# Side-chain edits in a minibinder against a TonB C-terminal domain

The target is a TonB C-terminal domain-containing protein from Pedobacter.

Target sequence: MVMKHLLITTFLACTFFVAAAQDDEKAGRFLANCSWISAESHQRYSSLPDYQGKLMQFAIAVKVNKAGLAEQVLLFDKDQLLDSILREKTATAEIMAEKSAFANVPGSVVVCYVTLQNMHAEPENKARNPDPRIRAQALEKLRPFSTVRIIDPFIIAMGAL

Starting binder sequence: IIYILVIPDKKTKKYKILKFNLDNLTKEKAEEILKQIRKFLKKYGYDEKSFKYVKKQVEEYVK

Structure prediction before any mutation:
Amino acid sequence: MVMKHLLITTFLACTFFVAAAQDDEKAGRFLANCSWISAESHQRYSSLPDYQGKLMQFAIAVKVNKAGLAEQVLLFDKDQLLDSILREKTATAEIMAEKSAFANVPGSVVVCYVTLQNMHAEPENKARNPDPRIRAQALEKLRPFSTVRIIDPFIIAMGAL
Amino acid sequence: IIYILVIPDKKTKKYKILKFNLDNLTKEKAEEILKQIRKFLKKYGYDEKSFKYVKKQVEEYVK
């Protein structure tokens, strides 16, 4: 029973992820192209005491209405240091104004993980997962839930001055 | 996975961005991307040491 349950869960997750990836390619490309950082963001990042080895992450949740438009944006599991680095208000406004990038994922919550790192840092073998409690709290704010789509992450690799 | 390389131009301090997609990365496709990355880094004042680090990150996605 446990072995069959584990295999079925893994298979379903893999199948769902593959199918969803084709439908959400435009959403992922748009999110990666938002104005998350600026020259000032870069200066603040390079001033962090441990920036050379520091990998920082945040997650984006976009609630998409039936018309394929973003109706709510939430960032979660964000390191507090990113508050002074990310242009969160600017990127959120870009997401809320977008007319077409979410057209293929109506009625869903799109979740995208973002890693911010030093381009000279040795890569870690895996991205850190968000704290499950923070993830659950974030999804609670987006109730009633639509279909949740976890899309491919993107990486921001920043060079130092 | 979309990889966004963000560097300040060493001379002007202006912010330069190169974006590329690492999905379904073959060795041939990776070589094309790495040529673009090397050229981009050299153009803005970065040396082969910097290219080596980015090369390692990109090569993790080659199938």
């Amino acid at each position: 029973m446990v072995m069959k349950h584990l295999l079925i869960t893994t298979f379903l997750a893999c199948t769902f992820f593959v199918a969803a990836a084709q439908d959400d390619e435009k959403a992922g490309r748009f999110l990666a192209n938002c104005s998350w950082i600026s020259a000032e963001s870069h200066q603040r990042y390079s001033s962090l005491p441990d920036y050379q080895g520091k990998l920082m992450q945040f997650a984006i949740a976009v609630k998409v209405n039936k018309a394929g438009l973003a109706e709510q944006v939430l960032l979660f599991d964000k390191d507090q240091l990113l508050d002074s680095i990310l242009r969160e208000k600017t990127a959120t406004a870009e997401i809320m104004a977008e007319k077409s990038a979410f057209a293929n994922v109506p009625g869903s919550v799109v979740v995208c993980y973002v890693t911010l790192q030093n381009m000279h840092a040795e890569p870690e073998n895996k991205a850190r997962n968000p704290d499950p409690r923070i993830r659950a709290q974030a999804l609670e704010k987006l109730r009633p839930f639509s279909t949740v789509r976890i899309i491919d992450p993107f990486i921001i690799a920043m060079g130092a001055l | 996975i979309i990889y966004i390389l963000v560097i300040p131009d060493k001379k002007t301090k202006k912010y330069k961005i190169l974006k590329f997609n690492l999905d379904n990365l073959t060795k041939e496709k990776a070589e094309e991307i790495l040529k673009q990355i090397r050229k981009f880094l050299k153009k803005y004042g970065y040396d082969e040491k910097s290219f080596k680090y980015v090369k390692k990150q990109v090569e993790e996605y080659v199938k």

Every structure and binding outcome here is computed rather than measured.

1. The first candidate carries I2M, L5F and Q57L. In the starting binder, Ile2 rests against target Arg29 and Ala32, Leu5 meets target Met119 and Ala157, and Gln57 hydrogen-bonds to target Gln117 and the nearby backbone. Predicted binding drops, and no reliable complex emerges. Leucine cannot make glutamine's side-chain hydrogen bonds, which may contribute.

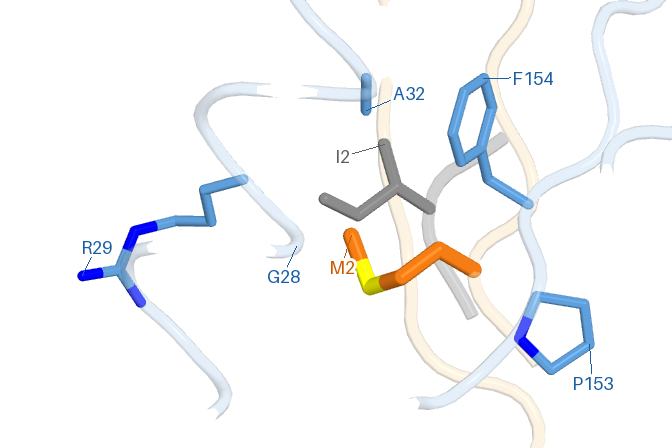
I2M near target Arg29, Ala32 and Phe154, with the old side chain gray, the new one orange and target residues blue. These views use one predicted model apiece and draw its polar contacts as dashes; the text goes by what most predictions agree on, which may be fewer bonds.

2. Y3L, V6E and Y46R alter binder residues that touch target Ile155 and Ala157, Ile37, and Met119, respectively. In simulations, this candidate is predicted to bind far less favorably than the parent sequence. Its placement is uncertain, but putting charges against nonpolar side chains is a plausible cost.

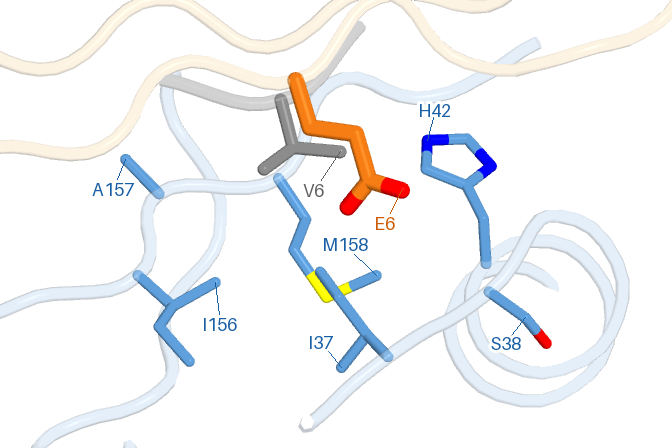
V6E, laid onto the parent's pose, near target Ile37, Ile156 and Met158.

3. L5Q, K19G and K56I replace a nonpolar contact with target Met119 and Ala157, a hydrogen bond to target Asn33 and a salt bridge with target Glu122. Predicted recognition is much poorer, with no dependable pose. Each edit removes the chemistry behind an existing contact, so any could be responsible.

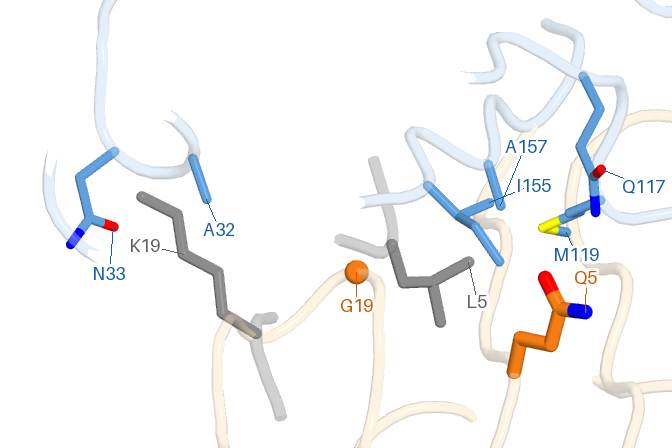
K19G and L5Q, laid onto the parent's pose, with target Asn33, Met119 and Ala157.

4. The next edits are I1M, K19R and E60Q. Binder Ile1 lies against target Pro153 and Ile155, Lys19 hydrogen-bonds to target Asn33, and Glu60 touches target Pro123. Predicted binding rises sharply, and this candidate becomes the parent sequence. Met1 and Arg19 keep the same partners, while Gln60 has no lasting contact. Arginine may reach Asn33 more readily, or losing a negative charge near target Glu122 may help, but the contacts do not explain the gain.

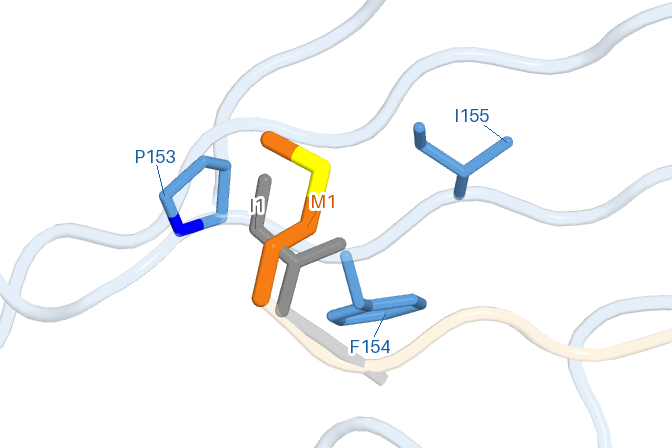
I1M beside target Pro153, Phe154 and Ile155.

5. This candidate combines I4V, K13L and Q57F. Binder Ile4 nestles among target Ala32, Phe154 and Ile156, Lys13 touches target Leu161, and Gln57 hydrogen-bonds to target Gln117. The modelled variant binds less favorably than the parent sequence. Val4 keeps the backbone pairing but loses the side-chain packing, suggesting that it is too short. Leu13 still meets Leu161, and Phe57 trades the hydrogen bond for contact with Gln117 and Ile155.

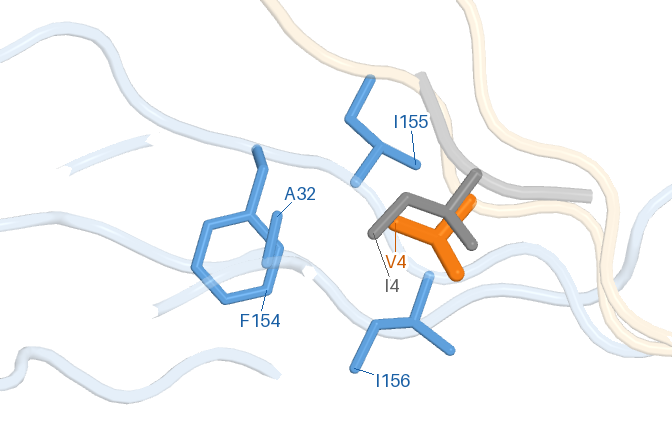
I4V among target Ala32, Phe154 and Ile156.

6. M1Y and Y3T change neighboring binder residues that both cover target Ile155, with Met1 also touching Pro153 and Tyr3 touching Ala157. Computed recognition is far poorer, and the binder finds no convincing placement. Threonine may cover too little of this nonpolar surface, or tyrosine may fit badly at position 1.

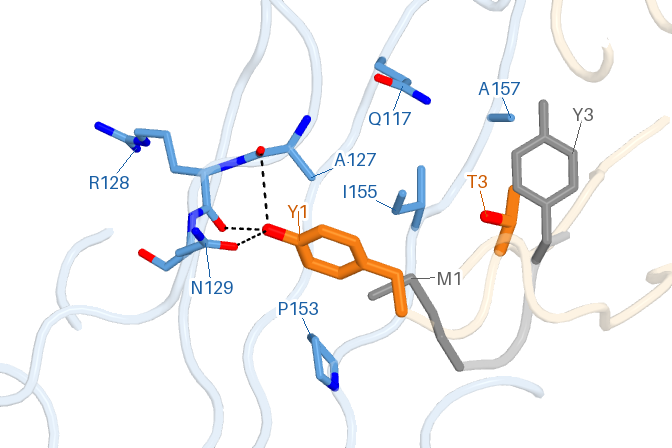
M1Y and Y3T near target Pro153, Ile155 and Ala157.

7. Y46T and Y53T shrink binder tyrosines at a target loop, where Tyr46 contacts Met119 and His120, and Tyr53 spans His120 to Glu122. Predicted binding falls steeply. Thr46 only grazes His120, and Thr53 meets Met119 and Ala121 instead of its former span. The small side chains probably leave the loop poorly enclosed.

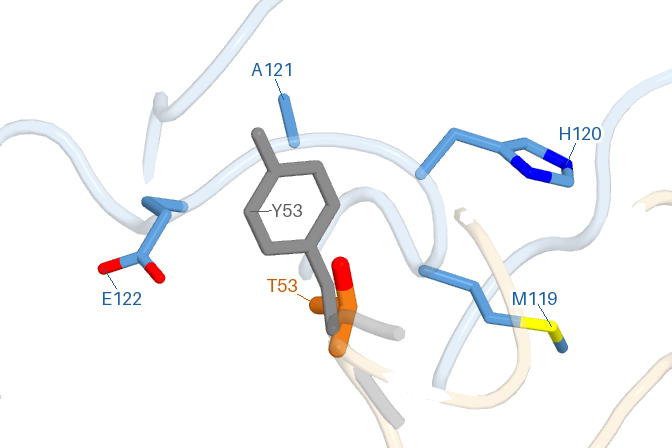
Y53T beside target Met119, His120, Ala121 and Glu122.

8. Y3L accompanies S50M. Binder Tyr3 covers target Ile155 and Ala157, while Ser50 lightly touches target Met119 and His120. In simulations, the candidate is expected to bind much less favorably than the parent sequence. Leu3 reaches only Ile155. Met50 presses against the loop, but binder Leu41 loses target Met119 and Pro8 loses target His42, so the added bulk may displace other contacts.

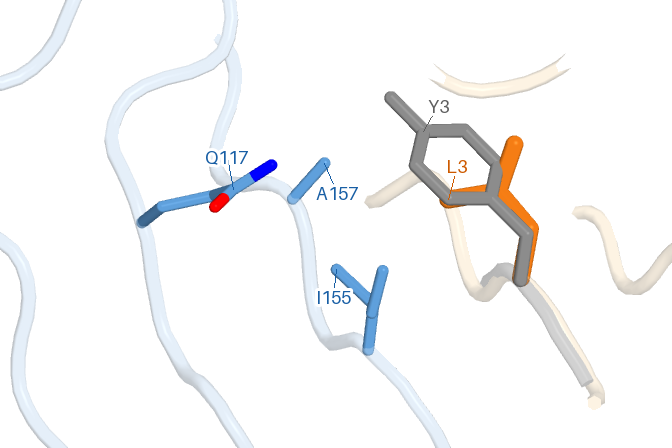
Y3L near target Gln117, Ile155 and Ala157.

9. K10V and Q57M replace a binder lysine that brushes target Ala160 and Leu161 and the glutamine bonded to target Gln117. Predicted recognition is poorer. Val10 stays peripheral, while Met57 contacts target Leu55, Gln117, Pro123 and Ile155, and binder Tyr3 takes up a hydrogen bond to Gln117. However, binder Leu5 and Ile7 both lose target Met119, which may outweigh these gains.

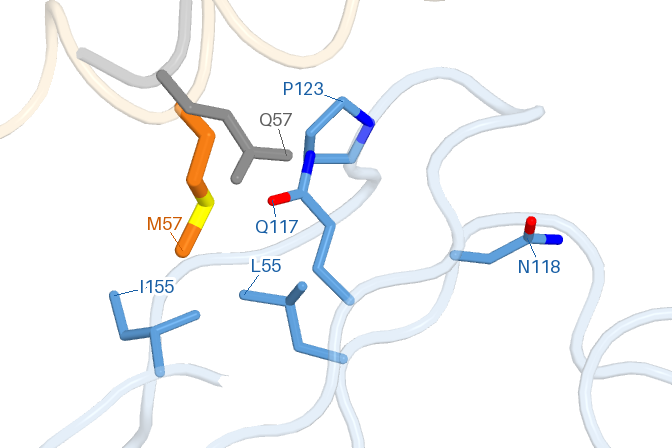
Q57M among target Leu55, Gln117, Pro123 and Ile155.

10. The edits here are P8F and K56R. Binder Pro8 sits against target His42, Ala160 and Leu161, and Lys56 pairs with target Glu122. Predicted binding drops heavily. Arg56 preserves the salt bridge, whereas Phe8 leaves proline's partners and merely skims target Ala39. The ring is probably too large for this site, though the edits are not separated.

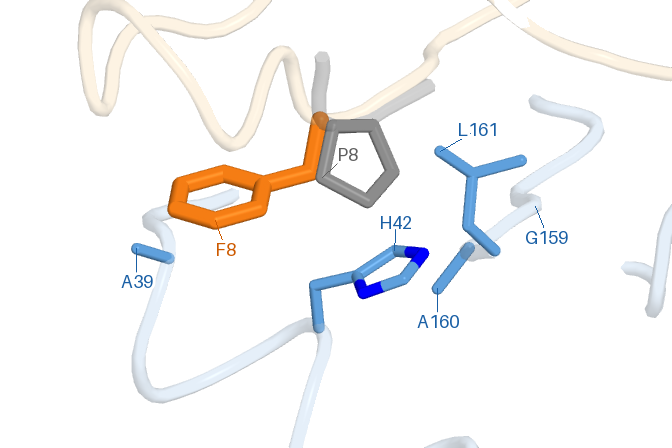
P8F near target Ala39, His42, Ala160 and Leu161.

11. K10R is paired with Q57M, again altering the light contact with target Ala160 and Leu161 and the hydrogen bond to target Gln117. The modelled candidate binds far less favorably than the parent sequence. Arg10 remains marginal, and Met57 now touches only target Pro123. Methionine's broader packing in candidate 9 therefore looks unreliable as a substitute for the polar contact.

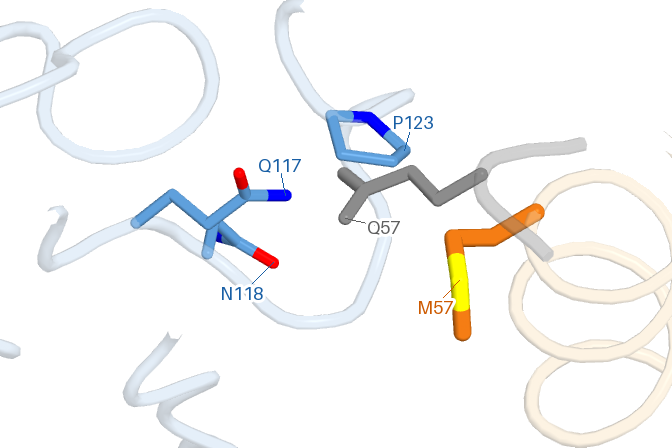
Q57M near target Gln117, Asn118 and Pro123.

12. This candidate carries I7Q, K10Y and Y53H. Binder Ile7 contacts target Met119, Lys10 skims the target's C-terminus, and Tyr53 lies along target His120 to Glu122. Computed recognition is much poorer. Gln7 scarcely reaches Met119, Tyr10 brushes target His42 and Gln43, and His53 engages only His120, including its backbone. That new hydrogen bond apparently cannot repay the lost packing.

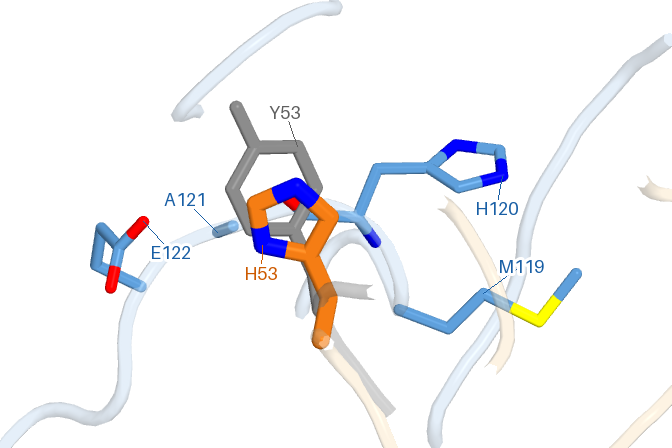
Y53H beside target His120, Ala121 and Glu122.

13. K10G removes the binder side chain near target Ala160 and Leu161, and Y53F removes the hydroxyl from the ring along target His120 to Glu122. Predicted binding falls sharply. Gly10 makes no steady contact. Phe53 moves off His120 toward target Gln117, Met119 and Pro123, while binder Leu5 and Val54 lose Met119. The hydroxyl may help position the ring, although glycine's flexibility could also matter.

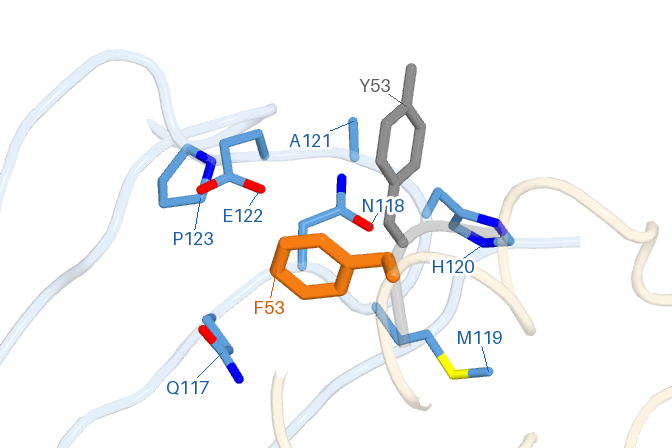
Y53F along the target segment from Gln117 to Pro123.

14. K13G and Y15L lie in the binder's second strand, where Lys13 touches target Leu161 and Tyr15 covers target Ser38, Ala39 and His42. In simulations, this candidate is predicted to bind more favorably than the parent sequence, and both edits are carried forward. Gly13 gives up its contact, while Leu15 keeps tyrosine's partners. Binder Val6 gains target Met158 and Leu5 loses target Ala157, but both shifts also occur in poorer candidates. Smaller residues may let the strand settle better; the contacts offer no clear cause.

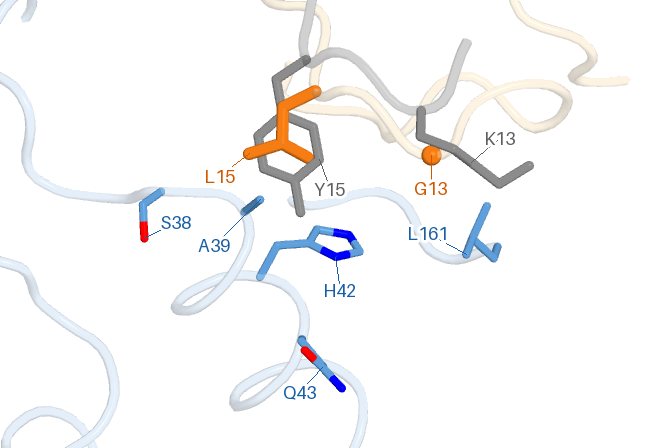
Y15L and K13G near target Ser38, Ala39, His42 and Leu161.

15. M1P, Y53S and V54F change binder residues touching target Pro153 and Ile155, His120, and Met119, respectively. Predicted recognition is far poorer. Pro1 retains only Ile155, Ser53 hydrogen-bonds to His120, and Phe54 reaches Met119 and Ala157. Binder Ile7 and Tyr46 lose Met119 and Ser50 loses its bond to His120, suggesting that the new ring crowds this region.

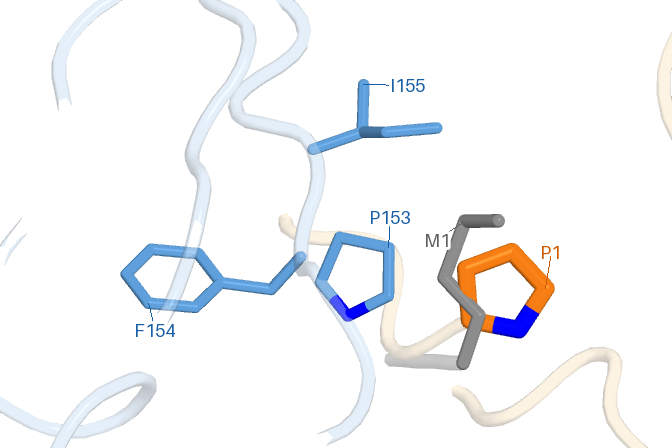
M1P beside target Pro153, Phe154 and Ile155.

16. The next candidate combines L5M, P8A and Y53L, at binder positions contacting target Met119, His42 and His120, respectively. Predicted binding drops steeply. Ala8 keeps His42 and adds backbone hydrogen bonds to target Gly159 and Leu161, and Leu53 keeps His120. Yet binder positions 5, 41 and 46 all lose Met119, and Ile4 loses target Ile156. Longer strand pairing seems not to compensate for weaker nonpolar packing.

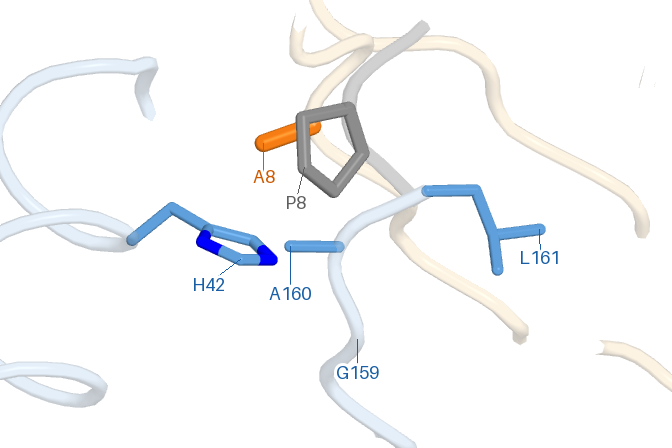
P8A near target His42, Gly159 and Leu161.

17. M1I restores the original binder residue against target Pro153 and Ile155, and Q60K changes a residue with no lasting target contact. The modelled candidate binds about as favorably as the parent sequence, which is retained. Ile1 keeps both partners and Lys60 grazes target Pro123. Binder Ser50 loses its hydrogen bond to target His120, and Gln57 loses those to the target backbone, so these may be dispensable. Methionine at position 1 seems unlikely to explain candidate 4's gain alone.

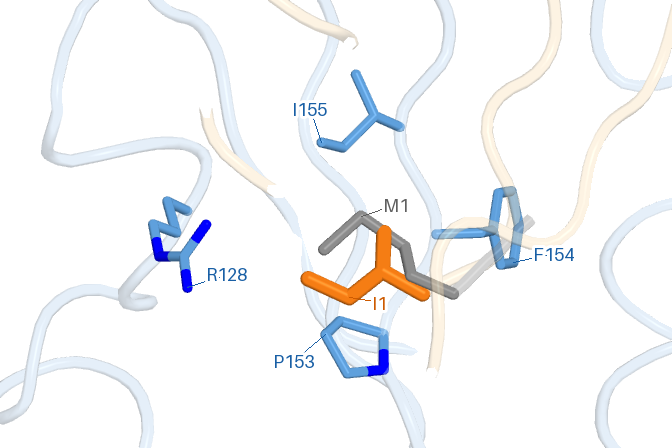
M1I beside target Pro153, Phe154 and Ile155.

18. I4W and L5Y enlarge the binder's first strand. Ile4 packs among target Ala32, Phe154 and Ile156 while its backbone pairs with Ile155 and Ala157, and Leu5 contacts target Met119. Computed recognition is much poorer. The pose shifts: Trp4 reaches Arg29, Ala32 and Phe154 but loses the backbone pairing, Tyr5 meets Met119 and Ala157, and binder Ile2 leaves target Arg29 and Ala32. The rings probably push the strands out of alignment.

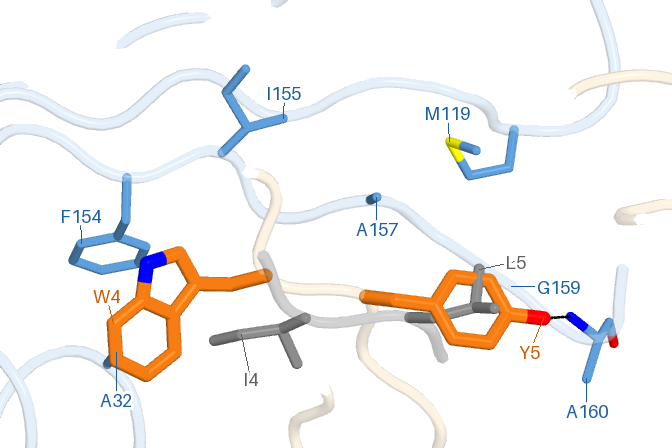
I4W and L5Y near target Ala32, Met119, Phe154 and Ala157.

19. This candidate carries Y46L, Y53Q and Q57I. Binder Tyr46 touches target Met119 and hydrogen-bonds to the Ala160 backbone, Tyr53 rests on target His120, and Gln57 bonds to target Gln117 and the backbone of Met119 and Ala121. Predicted binding drops. Leu46 and Gln53 keep their packing partners, but Ile57 touches only target Pro123. Losing the hydrogen bonds from positions 46 and 57 is a likely cost.

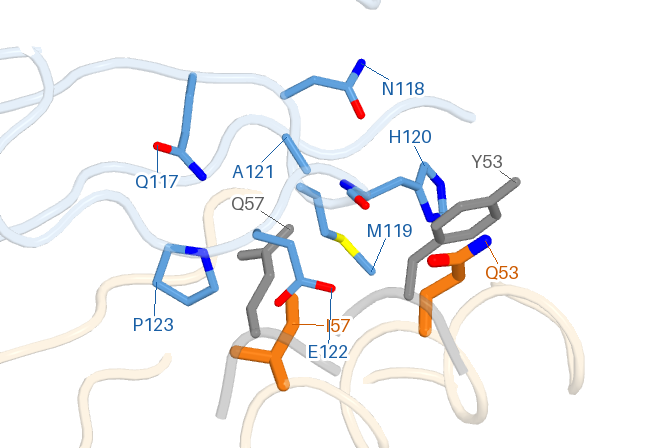
Q57I and Y53Q along the target segment from Gln117 to Pro123.

The best design overall is candidate 14, which carries I1M, K13G, Y15L, K19R and E60Q. It has a confidently modelled interface and is predicted to bind far better than the starting binder.

Final binder sequence: MIYILVIPDKKTGKLKILRFNLDNLTKEKAEEILKQIRKFLKKYGYDEKSFKYVKKQVEQYVK

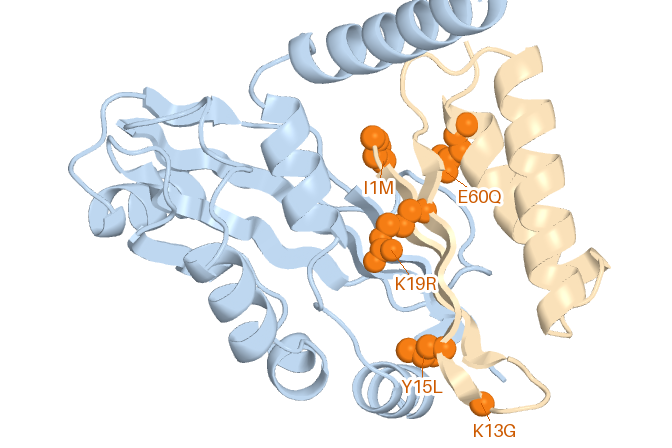
The final complex, with the target pale blue, the binder pale orange and side chains that differ from the start as orange spheres.

Because every candidate combines edits, preferences at single positions are inferences. The predictions favor a binder strand whose residues 2, 4 and 6 pair through the backbone with target Ile155, Ala157 and Gly159. Its side chains are best kept largely nonpolar and closely sized: methionine or isoleucine at 1, isoleucine at 2 and 4, tyrosine at 3, valine at 6 and compact proline at 8.

They also favor enclosing target Met119 with binder Leu5, Ile7, Leu41, Tyr46 and Val54, with small Ser50 and aromatic Tyr53 beside target His120. Binder position 57 appears to need a polar amide facing target Gln117, since every candidate with a nonpolar residue there fares worse. At the edges, the favored combination is Arg19 at target Asn33, Leu15 against target Ala39 and His42, Gly13, and a residue without negative charge at 60.

The predictions argue against large rings at binder positions 4, 5, 8 and 54, polar or charged residues at 5 to 7, and new contacts gained at the expense of strand pairing or packing around target Met119.